Scientist: I want to work through some swaps on a nanobody, one round at a time, each made on the incumbent, meaning the best design so far. The target is UPF0102 protein SAMN04488120_10392 from Gammaproteobacteria, possibly just one domain of it.
Target sequence: MIRGAQAEDAALALLQRRGLELVARNFRCRGGELDLVMLDDDVLVIVEVRARTHPGFAGAAESVDARKRARLVAATQMFLLAYPHHAQRAVRFDLVAYDGNRAEWIQAAFDG
Starting nanobody: EVQLVESGGGLVQAGGSLRLSCVASGIDISGDPMAWYRQPPGNERDWVATINEGSGTYADSVKGRFTVSRDNAKNTLYLQMNSLEPEDTATYYCWDVTNMIWGQGTLVTVSS

In silico complex, binder last:
């Protein structure tokens, strides 16, 4: 079972191999935290990283509930204040879920 | 009481250097995203630099000349300003993104 810190490192490596550029990681603000912030061409991608405790896909997208989604959106607004040169970019929210060492990358896992 | 206090500003000749400090009291800023902004006389506050996880990002106008850093043991954020130009004249503010706290500012005047 992969741990959270190892999952973030693995997700970063995976996304970089797919051509995404790292902007920031572990961005903390009032009421929220962003695991990874990446660039996919002109799109700013907020990546939530999850390490699953049980096999199966069914929980990945459903595990980002409305409260967590709201906190991610709020944290993103704070991020854009801190990095205003990214403020005009389209924003996408992705999920990378690990089941052991196996990764599932869900692009546009929810709307912001 | 929670506050950020900037220091190190002053009058300097074009081409000179200054190092600004921002000392935090009442909060621990280690691990927080931190930013420098500046407000030129009669103008709006402009973003200068942001540091998160030891990585600095800069406005185009200061890139290559300014360096943001921190010393977590001293609870202090720094801005090293080299090759100063008259256009760098401004009041410089530090900002703790996580806690949404601004400092009081320190004035930098660059004479030609």
């Amino acid at each position: 079972m992969i741990r959270g810190a190892q999952a973030e490192d693995a997700a970063l490596a995976l996304l970089q191999r797919r051509g995404l550029e790292l902007v920031a990681r572990n961005f903390r603000c009032r009421g929220g935290e962003l695991d990874l912030v990446m660039l996919d061409d002109d799109v700013l991608v907020i990546v939530e990283v999850r390490a699953r405790t049980h096999p199966g896909f069914a929980g990945a997208a459903e595990s980002v509930d409305a409260r967590k989604r709201a906190r991610l959106v709020a944290a993103t607004q704070m991020f854009l204040l801190a990095y205003p040169h990214h403020a005009q970019r389209a924003v996408r929210f992705d999920l990378v879920a690990y089941d052991g060492n196996r990764a599932e990358w869900i692009q546009a896992a929810f709307d912001g | 009481e929670v506050q950020l206090v900037e220091s190190g500003g002053g009058l300097v000749q074009a081409g000179g250097s200054l190092r600004l400090s921002c000392v935090a009291s009442g909060i621990d800023i280690s691990g927080d995203p931190m930013a420098w902004y500046r407000q030129p006389p009669g103008n709006e506050r402009d973003w200068v630099a942001t540091i998160n996880e030891g990585s600095g990002t800069y406005a185009d106008s200061v890139k290559g000349r300014f360096t943001v850093s921190r010393d977590n043991a001293k609870n202090t954020l720094y801005l090293q300003m080299n090759s100063l130009e008259p256009e760098d004249t401004a009041t410089y503010y530090c900002w703790d993104v996580t806690n949404m706290i601004w400092g009081q500012g320190t004035l930098v005047t660059v004479s030609s």
How does the starting design sit?

Colleague: Numbers simply count along each chain as shown. The binder lies over a target strand carrying F27, R28 and C29, the neighbouring R30, and a patch from M78 to H85. In CDR3, W95 covers the target's M78 and L81, V97 rests against F27 and A82, and M100 also meets M78. T98's side chain hydrogen-bonds to R28's backbone, while the backbones of T98 and N99 both bond to R30. In CDR2, the side chains of T50 and N52 reach the backbones of A82 and R25, E53 touches N26, and T57 leans on Y83. P33 in CDR1 covers F27 and R28. From the framework, Y37 and W47 bond to the backbones of L81 and A82. All of this is modelled: the poses and the binding effects are computed estimates, and no experiment has tested them.

Scientist: Round 1 puts three glutamates into the starting design: N52→E and T57→E in CDR2, and N99→E in CDR3. Gain, loss or neutral for binding?

Colleague: A predicted loss. N52 gives up its bond to R25's backbone, T57 its contact with Y83, and N99 its backbone bond to R30. The model settles on no dependable pose for the variant, so nothing visible replaces them, and the contacts don't say which swap does the harm. The incumbent stays as it is.

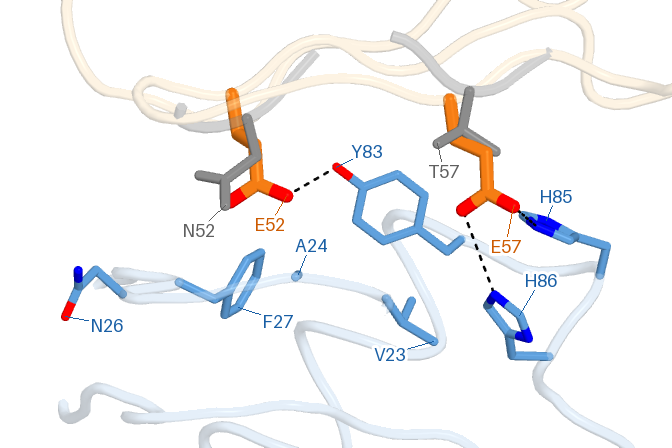
N52→E and T57→E up close, with the old side chains gray, the new ones orange and the target's residues, including Y83 and H85, blue. Throughout, dashed lines are the polar contacts of just the one model drawn; some don't hold up in repeat predictions, and the text doesn't count them.

Scientist: Round 2 keeps N52→E and T57→E but leaves N99 alone. What happens to affinity for the target?

Colleague: Predicted affinity falls, and by a lot. The same R25 and Y83 contacts are at stake, and again no reliable pose emerges. The drop is larger than in round 1, which hints that glutamate at 99 softens the damage, perhaps because its negative charge suits the target's R30. The incumbent is unchanged.

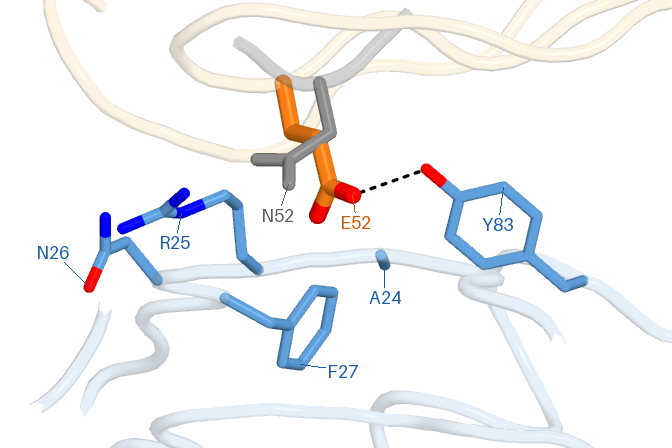
Close-up of N52→E with the target's R25, N26 and Y83.

Scientist: Round 3 goes to the strand side: P33→Y in CDR1 with T98→I in CDR3. How does that affect how favourable binding is?

Colleague: It goes down steeply, by prediction. P33 covers F27 and R28, and T98 holds R28 through its side chain while touching C29. The new pair gives no trustworthy pose. One likely factor is that isoleucine has no hydroxyl, so it can't remake the bond to R28's backbone. The incumbent holds.

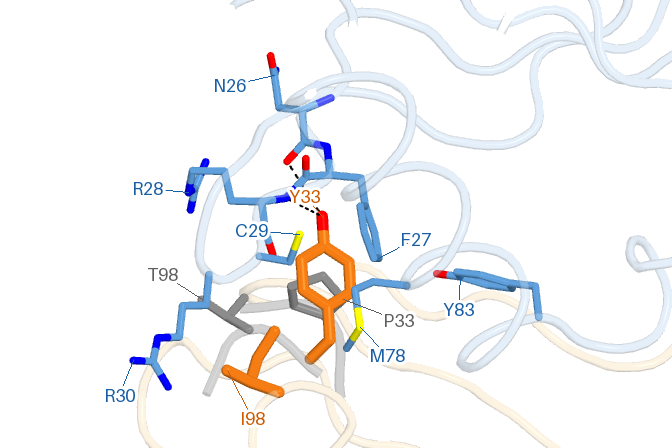
Close-up of P33→Y and T98→I with the target's F27, R28, C29 and R30.

Scientist: Round 4 combines N52→E and E53→G in CDR2 with W95→R in CDR3. Does this make a better binder?

Colleague: No, a much worse one, according to the model. N52 and E53 contact R25 and N26, while W95 covers the greasy M78 and L81. None of the replacements can be placed with confidence. I'd suspect the arginine, which puts a charge where a broad aromatic ring had been, but the three swaps arrive together. The incumbent stays.

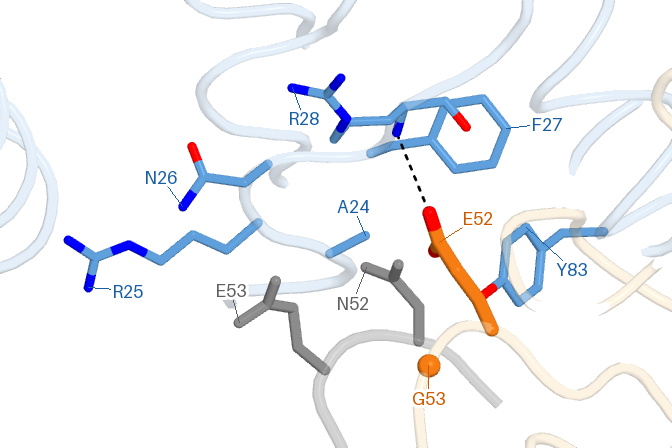
Close-up of N52→E and E53→G with the target's R25, N26 and Y83.

Scientist: In round 5, P33→R, T50→S and T98→S go in together. Would binding get stronger?

Colleague: No, it's expected to weaken considerably. P33 touches F27 and R28, T50 bonds to A82's backbone and leans on Y83, and T98 grips R28. With all three changed, the modelled pose can't be relied on. The arginine at 33 probably hurts, since it brings positive charge towards the target's own R28. The incumbent is kept.

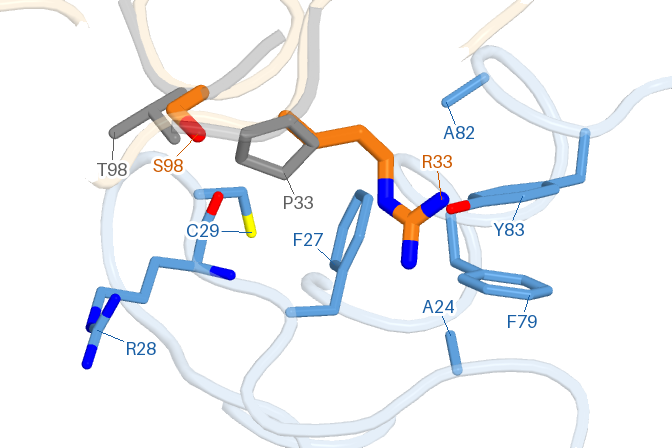
T98→S and P33→R laid onto the earlier design's pose, with the target's F27, R28, C29 and A82.

Scientist: Round 6 is N52→D and G54→D in CDR2, plus M100→R in CDR3. How would you label it: gain, loss or neutral?

Colleague: Loss, and a large one by prediction. N52 has its bond to R25's backbone and M100 its contact with M78, while G54 has no steady contact to lose. The variant's pose is too uncertain to read. Arginine at 100 may be a poor fit because R28 and R30 already make this side of the target positive. We stay with the incumbent.

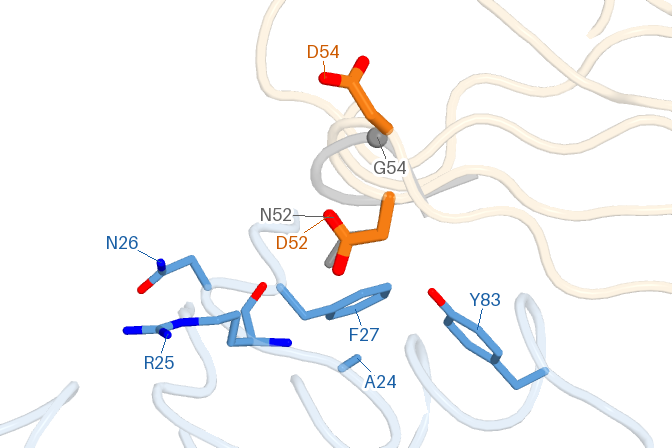
N52→D and G54→D laid onto the earlier design's pose, with the target's R25, N26 and Y83.

Scientist: Round 7 takes T50→S and N52→F in CDR2, and V97→I in CDR3. What happens to affinity?

Colleague: It's predicted to fall sharply. T50 holds A82 and Y83, N52 bonds to R25's backbone, and V97 fills in against F27 and A82. No clear arrangement replaces these. Serine keeps threonine's hydroxyl but lacks its methyl, so it may fill the space beside A82 and Y83 less well. The other two swaps could matter just as much. No change to the incumbent.

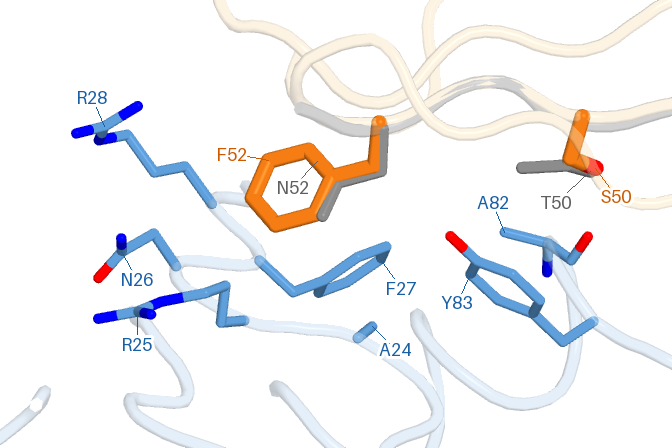
N52→F and T50→S laid onto the earlier design's pose, with the target's R25, F27, A82 and Y83.

Scientist: Round 8 is a gentle-looking pair in CDR2, T50→S and E53→D. How is the favourability of binding affected?

Colleague: It goes down, and the computed drop is large. T50 supports A82 and Y83, and E53 touches N26. Both new side chains are smaller versions of the old ones, so some lost contact is plausible. Still, the fall looks bigger than that would explain, and the model offers no firm pose to settle it. The incumbent remains.

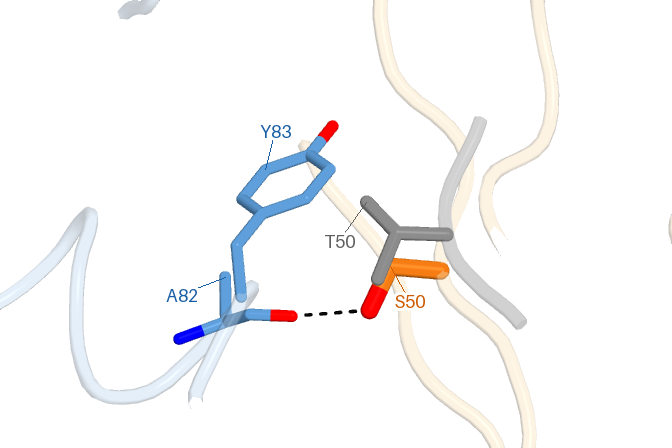
Close-up of T50→S with the target's A82 and Y83.

Scientist: Round 9 has N52→F, T57→V and V97→H. Is the result a better binder?

Colleague: No, it's predicted to be far worse. N52 and T57 give CDR2 its hold on R25's backbone and Y83, and V97 sits against F27 and A82. The variant finds no convincing pose. Histidine is more polar than valine, so it may suit that greasy spot poorly, though the round can't separate the three. The incumbent survives.

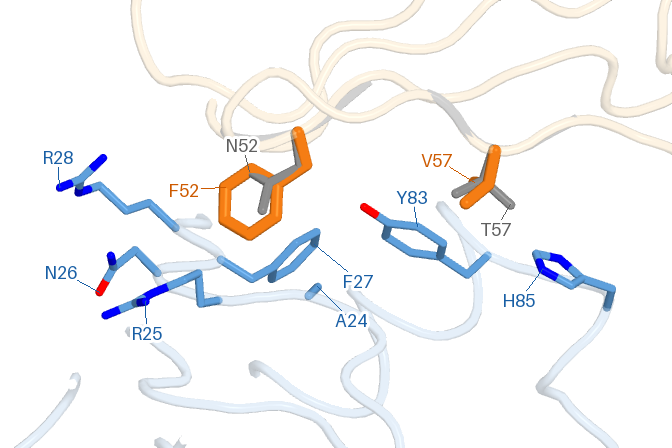
N52→F and T57→V laid onto the earlier design's pose, with the target's R25, Y83 and H85.

Scientist: For round 10, three isoleucines: G31→I in CDR1, T50→I in CDR2 and V97→I in CDR3. Would binding get stronger?

Colleague: No, the prediction is that it weakens, though less drastically than in round 9. G31 only grazes R28, so little is at stake there. T50 and V97 both matter at A82, and the new pose is unclear. Isoleucine at 50 has no hydroxyl to bond to A82's backbone, which may be part of the cost. The incumbent stands.

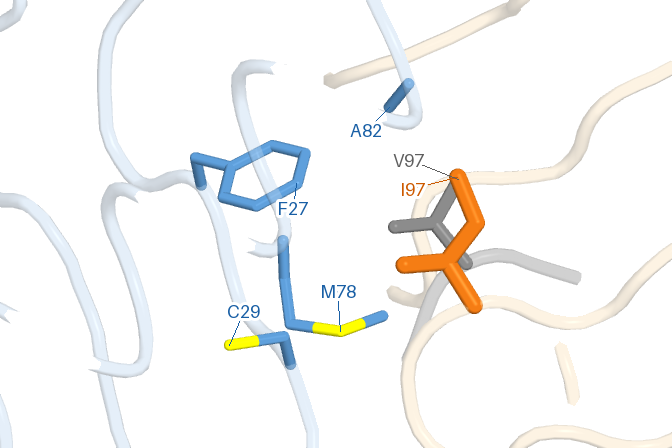
Close-up of V97→I with the target's F27, C29, M78 and A82.

Scientist: Round 11 is P33→R, V97→G and T98→K, all facing the strand. Gain, loss or neutral?

Colleague: Loss, again a large one in the model. P33 and V97 both cover F27, and T98 anchors R28 and R30. After the swaps, no pose is dependable. Arginine and lysine add two positive charges beside those target arginines, so repulsion is a reasonable guess. Glycine also removes valine's side chain, so the blame stays shared. The incumbent carries on.

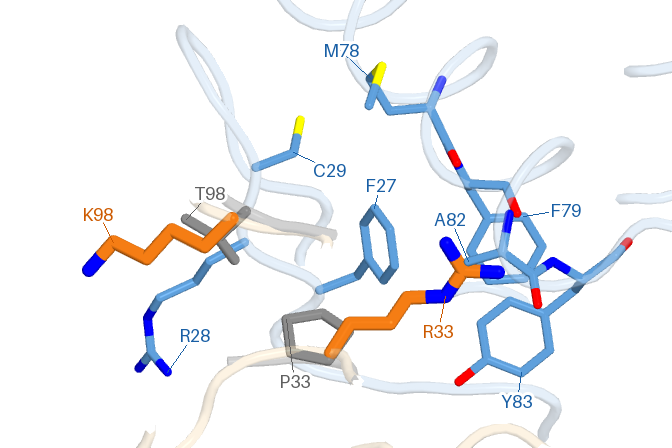
P33→R and T98→K laid onto the earlier design's pose, with the target's F27, R28, C29 and A82.

Scientist: Round 12 pairs T57→N in CDR2 with V97→P in CDR3. What does that do to affinity?

Colleague: Predicted affinity falls a long way. T57 leans on Y83, and V97 sits between F27 and A82. Neither contact can be traced in the variant, whose pose is unsettled. Proline restricts the backbone, so it may keep CDR3 from adopting its usual shape. Asparagine's share is unknown. The incumbent is still the starting design.

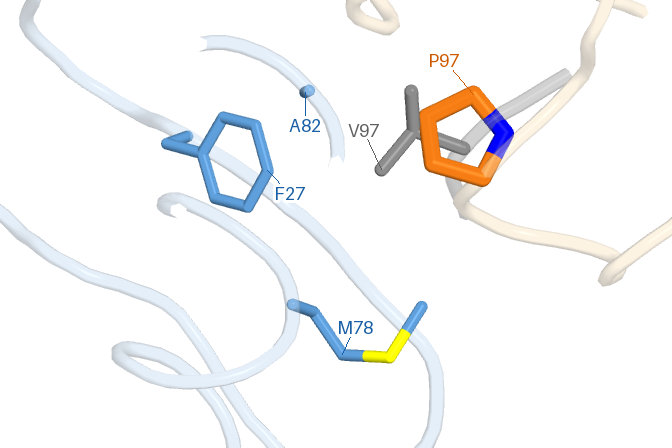
V97→P laid onto the earlier design's pose, with the target's F27, M78 and A82.

Scientist: Round 13 returns to N52→E and T57→E, now with M100→D in CDR3. How is the favourability of binding affected?

Colleague: It goes up, by prediction. E52 now hydrogen-bonds to Y83 instead of R25's backbone, E57 only skims Y83 and H85, and D100 still touches M78. Y58's backbone gains a bond to H85, while P33, E53 and T98 each lose a contact. Round 2 has the same two glutamates without M100→D and does far worse, so the aspartate makes the difference in this setting. Its negative charge near R28 and R30 may be why. This design becomes the incumbent, carrying E52, E57 and D100.

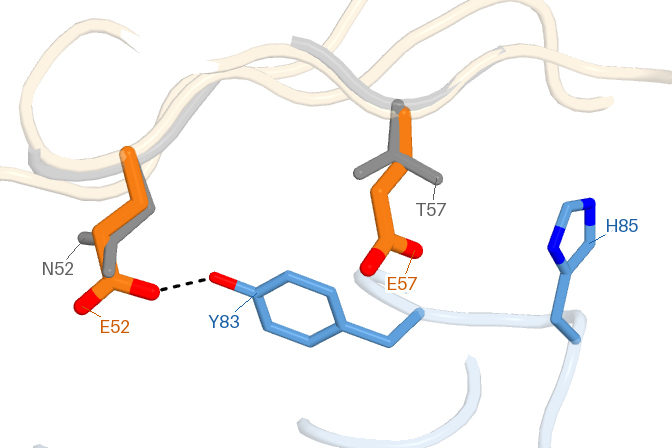
N52→E and T57→E, with the old binder laid onto the new pose, beside the target's Y83 and H85.

Scientist: Round 14 starts from that design: E57→L in CDR2, with W95→F and D100→F in CDR3. Does it make a better binder?

Colleague: No, a much worse one in the predictions. E57 has little contact to lose, but W95 covers M78, L81 and A82, and D100 touches M78. The replacements have no settled pose. Phenylalanine is still aromatic but smaller than tryptophan, so it may cover less of that patch. D100→F also removes the acid, and the round can't divide the cost. The incumbent keeps E52, E57 and D100.

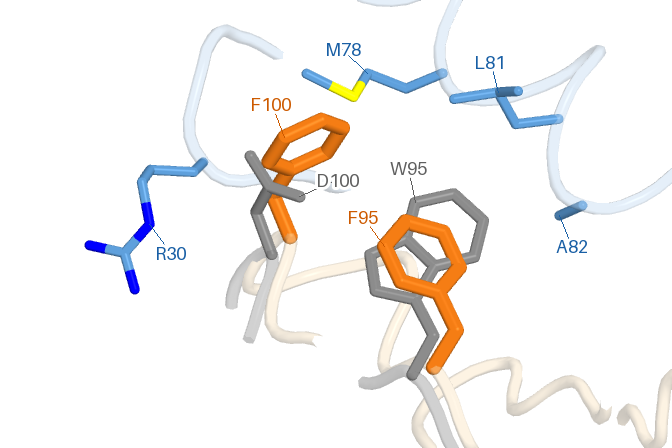
Close-up of W95→F and D100→F with the target's R30, M78, L81 and A82.

Scientist: Round 15 swaps E52→S in CDR2 and N99→E in CDR3. Would binding get stronger?

Colleague: Yes, it's predicted to get stronger. S52 gives up the hydrogen bond to Y83 and merely brushes it. At 99, asparagine has only a faint contact with R30 in this incumbent, whereas glutamate's backbone bonds to it. The acid's charge may also suit R30, but the two swaps come together, so the credit is shared. The new incumbent carries S52, E57, E99 and D100.

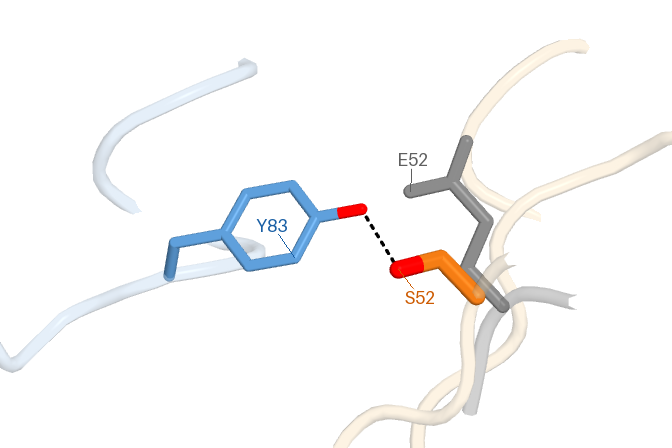
Close-up of E52→S with the target's Y83.

Scientist: Round 16 tries T50→W in CDR2 and T98→K in CDR3 on that design. Gain, loss or neutral?

Colleague: A large predicted loss. T50 bonds to A82's backbone and fits against A82 and Y83, and T98 bonds to R28 and R30. The variant has no pose worth reading. Tryptophan is far bulkier than threonine and may simply not fit, while lysine adds positive charge near the arginines. Either could be responsible. The incumbent doesn't move.

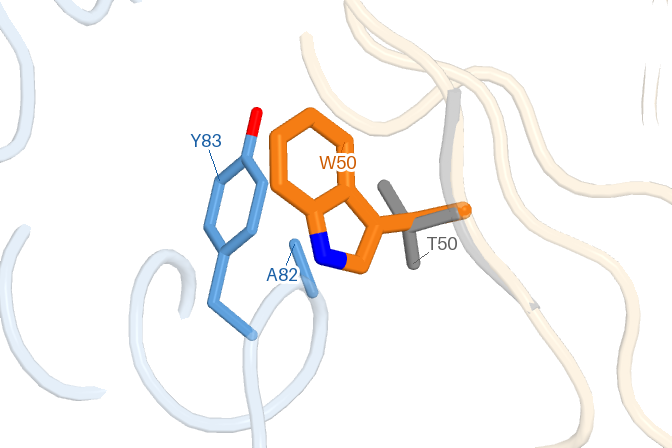
T50→W laid onto the earlier design's pose, with the target's A82 and Y83.

Scientist: Round 17 is Y58→G in CDR2 and V97→L in CDR3. What happens to affinity?

Colleague: It falls sharply by prediction, although this time the pose is readable and many contacts look healthy. L97 keeps F27 and A82 and adds a backbone bond to R30, and the binder's D32 forms a salt bridge with R28. On the other side, position 58 loses its backbone bond to H85, W95 leaves A82, and D100 leaves M78. Glycine's flexibility might loosen CDR2, but the contacts don't really account for so large a drop. The incumbent stays.

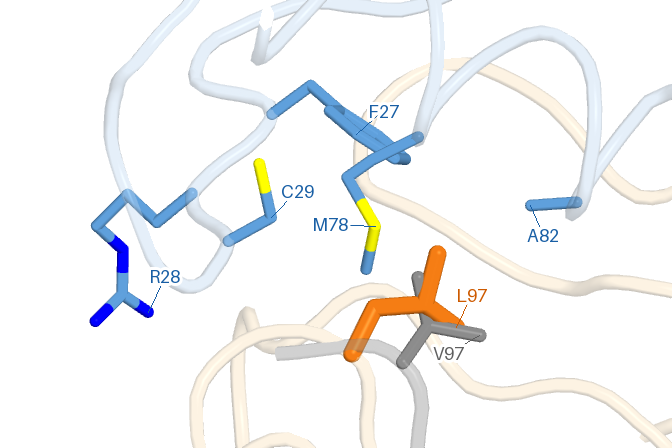
Close-up of V97→L with the target's F27, R28, M78 and A82.

Scientist: Round 18 is T98→E and D100→N, both in CDR3. How does that change the favourability of binding?

Colleague: It goes down, by prediction, though not as steeply as in round 17. E98 gains a salt bridge with R30 but gives up threonine's bond to R28's backbone, and N100 has no steady contact where D100 touched R30 and M78. The whole pose shifts. E57 picks up H85, yet Y37 loses L81, Y58 loses H85 and W95 loses M78. The new salt bridge apparently doesn't make up for those losses. The incumbent is retained.

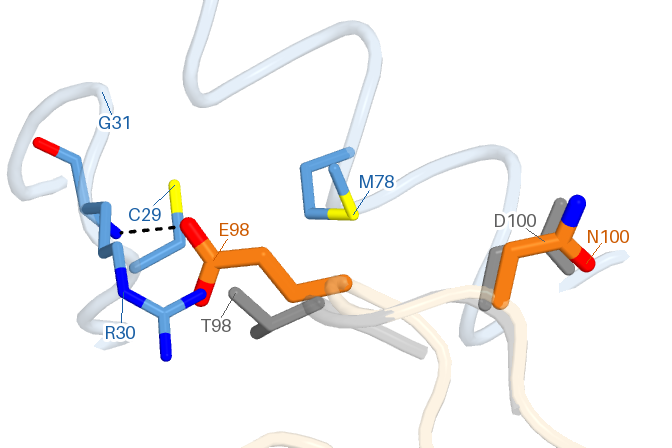
T98→E and D100→N, with the old binder laid onto the new pose, beside the target's C29, R30 and M78.

Scientist: So where does that leave us?

Colleague: With the round 15 design as the overall best. It differs from the start by N52→S, T57→E, N99→E and M100→D, and it's predicted to bind far better than the start.
Final design: EVQLVESGGGLVQAGGSLRLSCVASGIDISGDPMAWYRQPPGNERDWVATISEGSGEYADSVKGRFTVSRDNAKNTLYLQMNSLEPEDTATYYCWDVTEDIWGQGTLVTVSS

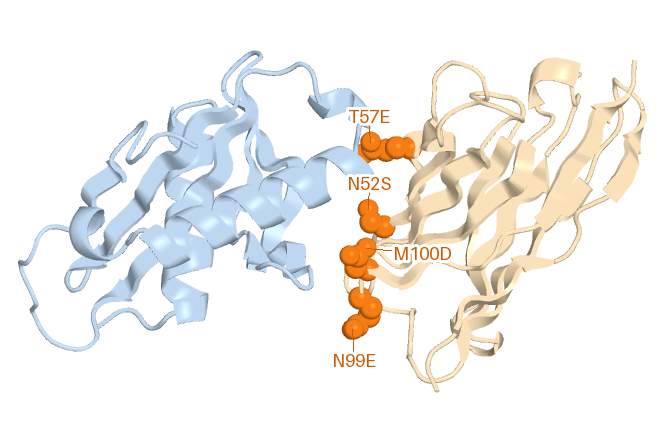
The whole final complex, with the target pale blue, the binder pale orange and the side chains that differ from the start shown as orange spheres.

Scientist: What does this target want from a binder, then?

Colleague: The predictions favor a greasy, well-fitted CDR3 core with acids at its edge. At 95 they favor a broad aromatic side chain, tryptophan, over M78, L81 and A82. At 97 they favor valine against F27 and A82, since isoleucine, leucine, histidine, glycine and proline all appear in losing rounds. Threonine looks best at both 50 and 98, where its hydroxyl reaches the backbones of A82 and R28. Every replacement tried at these four positions came with other swaps, so none is condemned on its own.

Position 100 has the clearest evidence: with glutamates at 52 and 57, aspartate turns a large predicted loss into a gain. Glutamate at 99, beside R30, looks helpful but is less well isolated. Positions 52 and 57 touch little in the final design, so their side chains seem to depend more on the company they keep. Proline at 33 and tyrosine at 58 are worth keeping until they're tested alone.

What to avoid, on these predictions, is added positive charge near R28 and R30: arginine at 33 or 100 and lysine at 98 appear only in losing rounds. An acid isn't welcome everywhere either, as glutamate at 98 shows, though it was tried only alongside D100→N. And new contacts alone aren't a reason to accept a swap: rounds 17 and 18 both gain some and are still predicted to bind worse.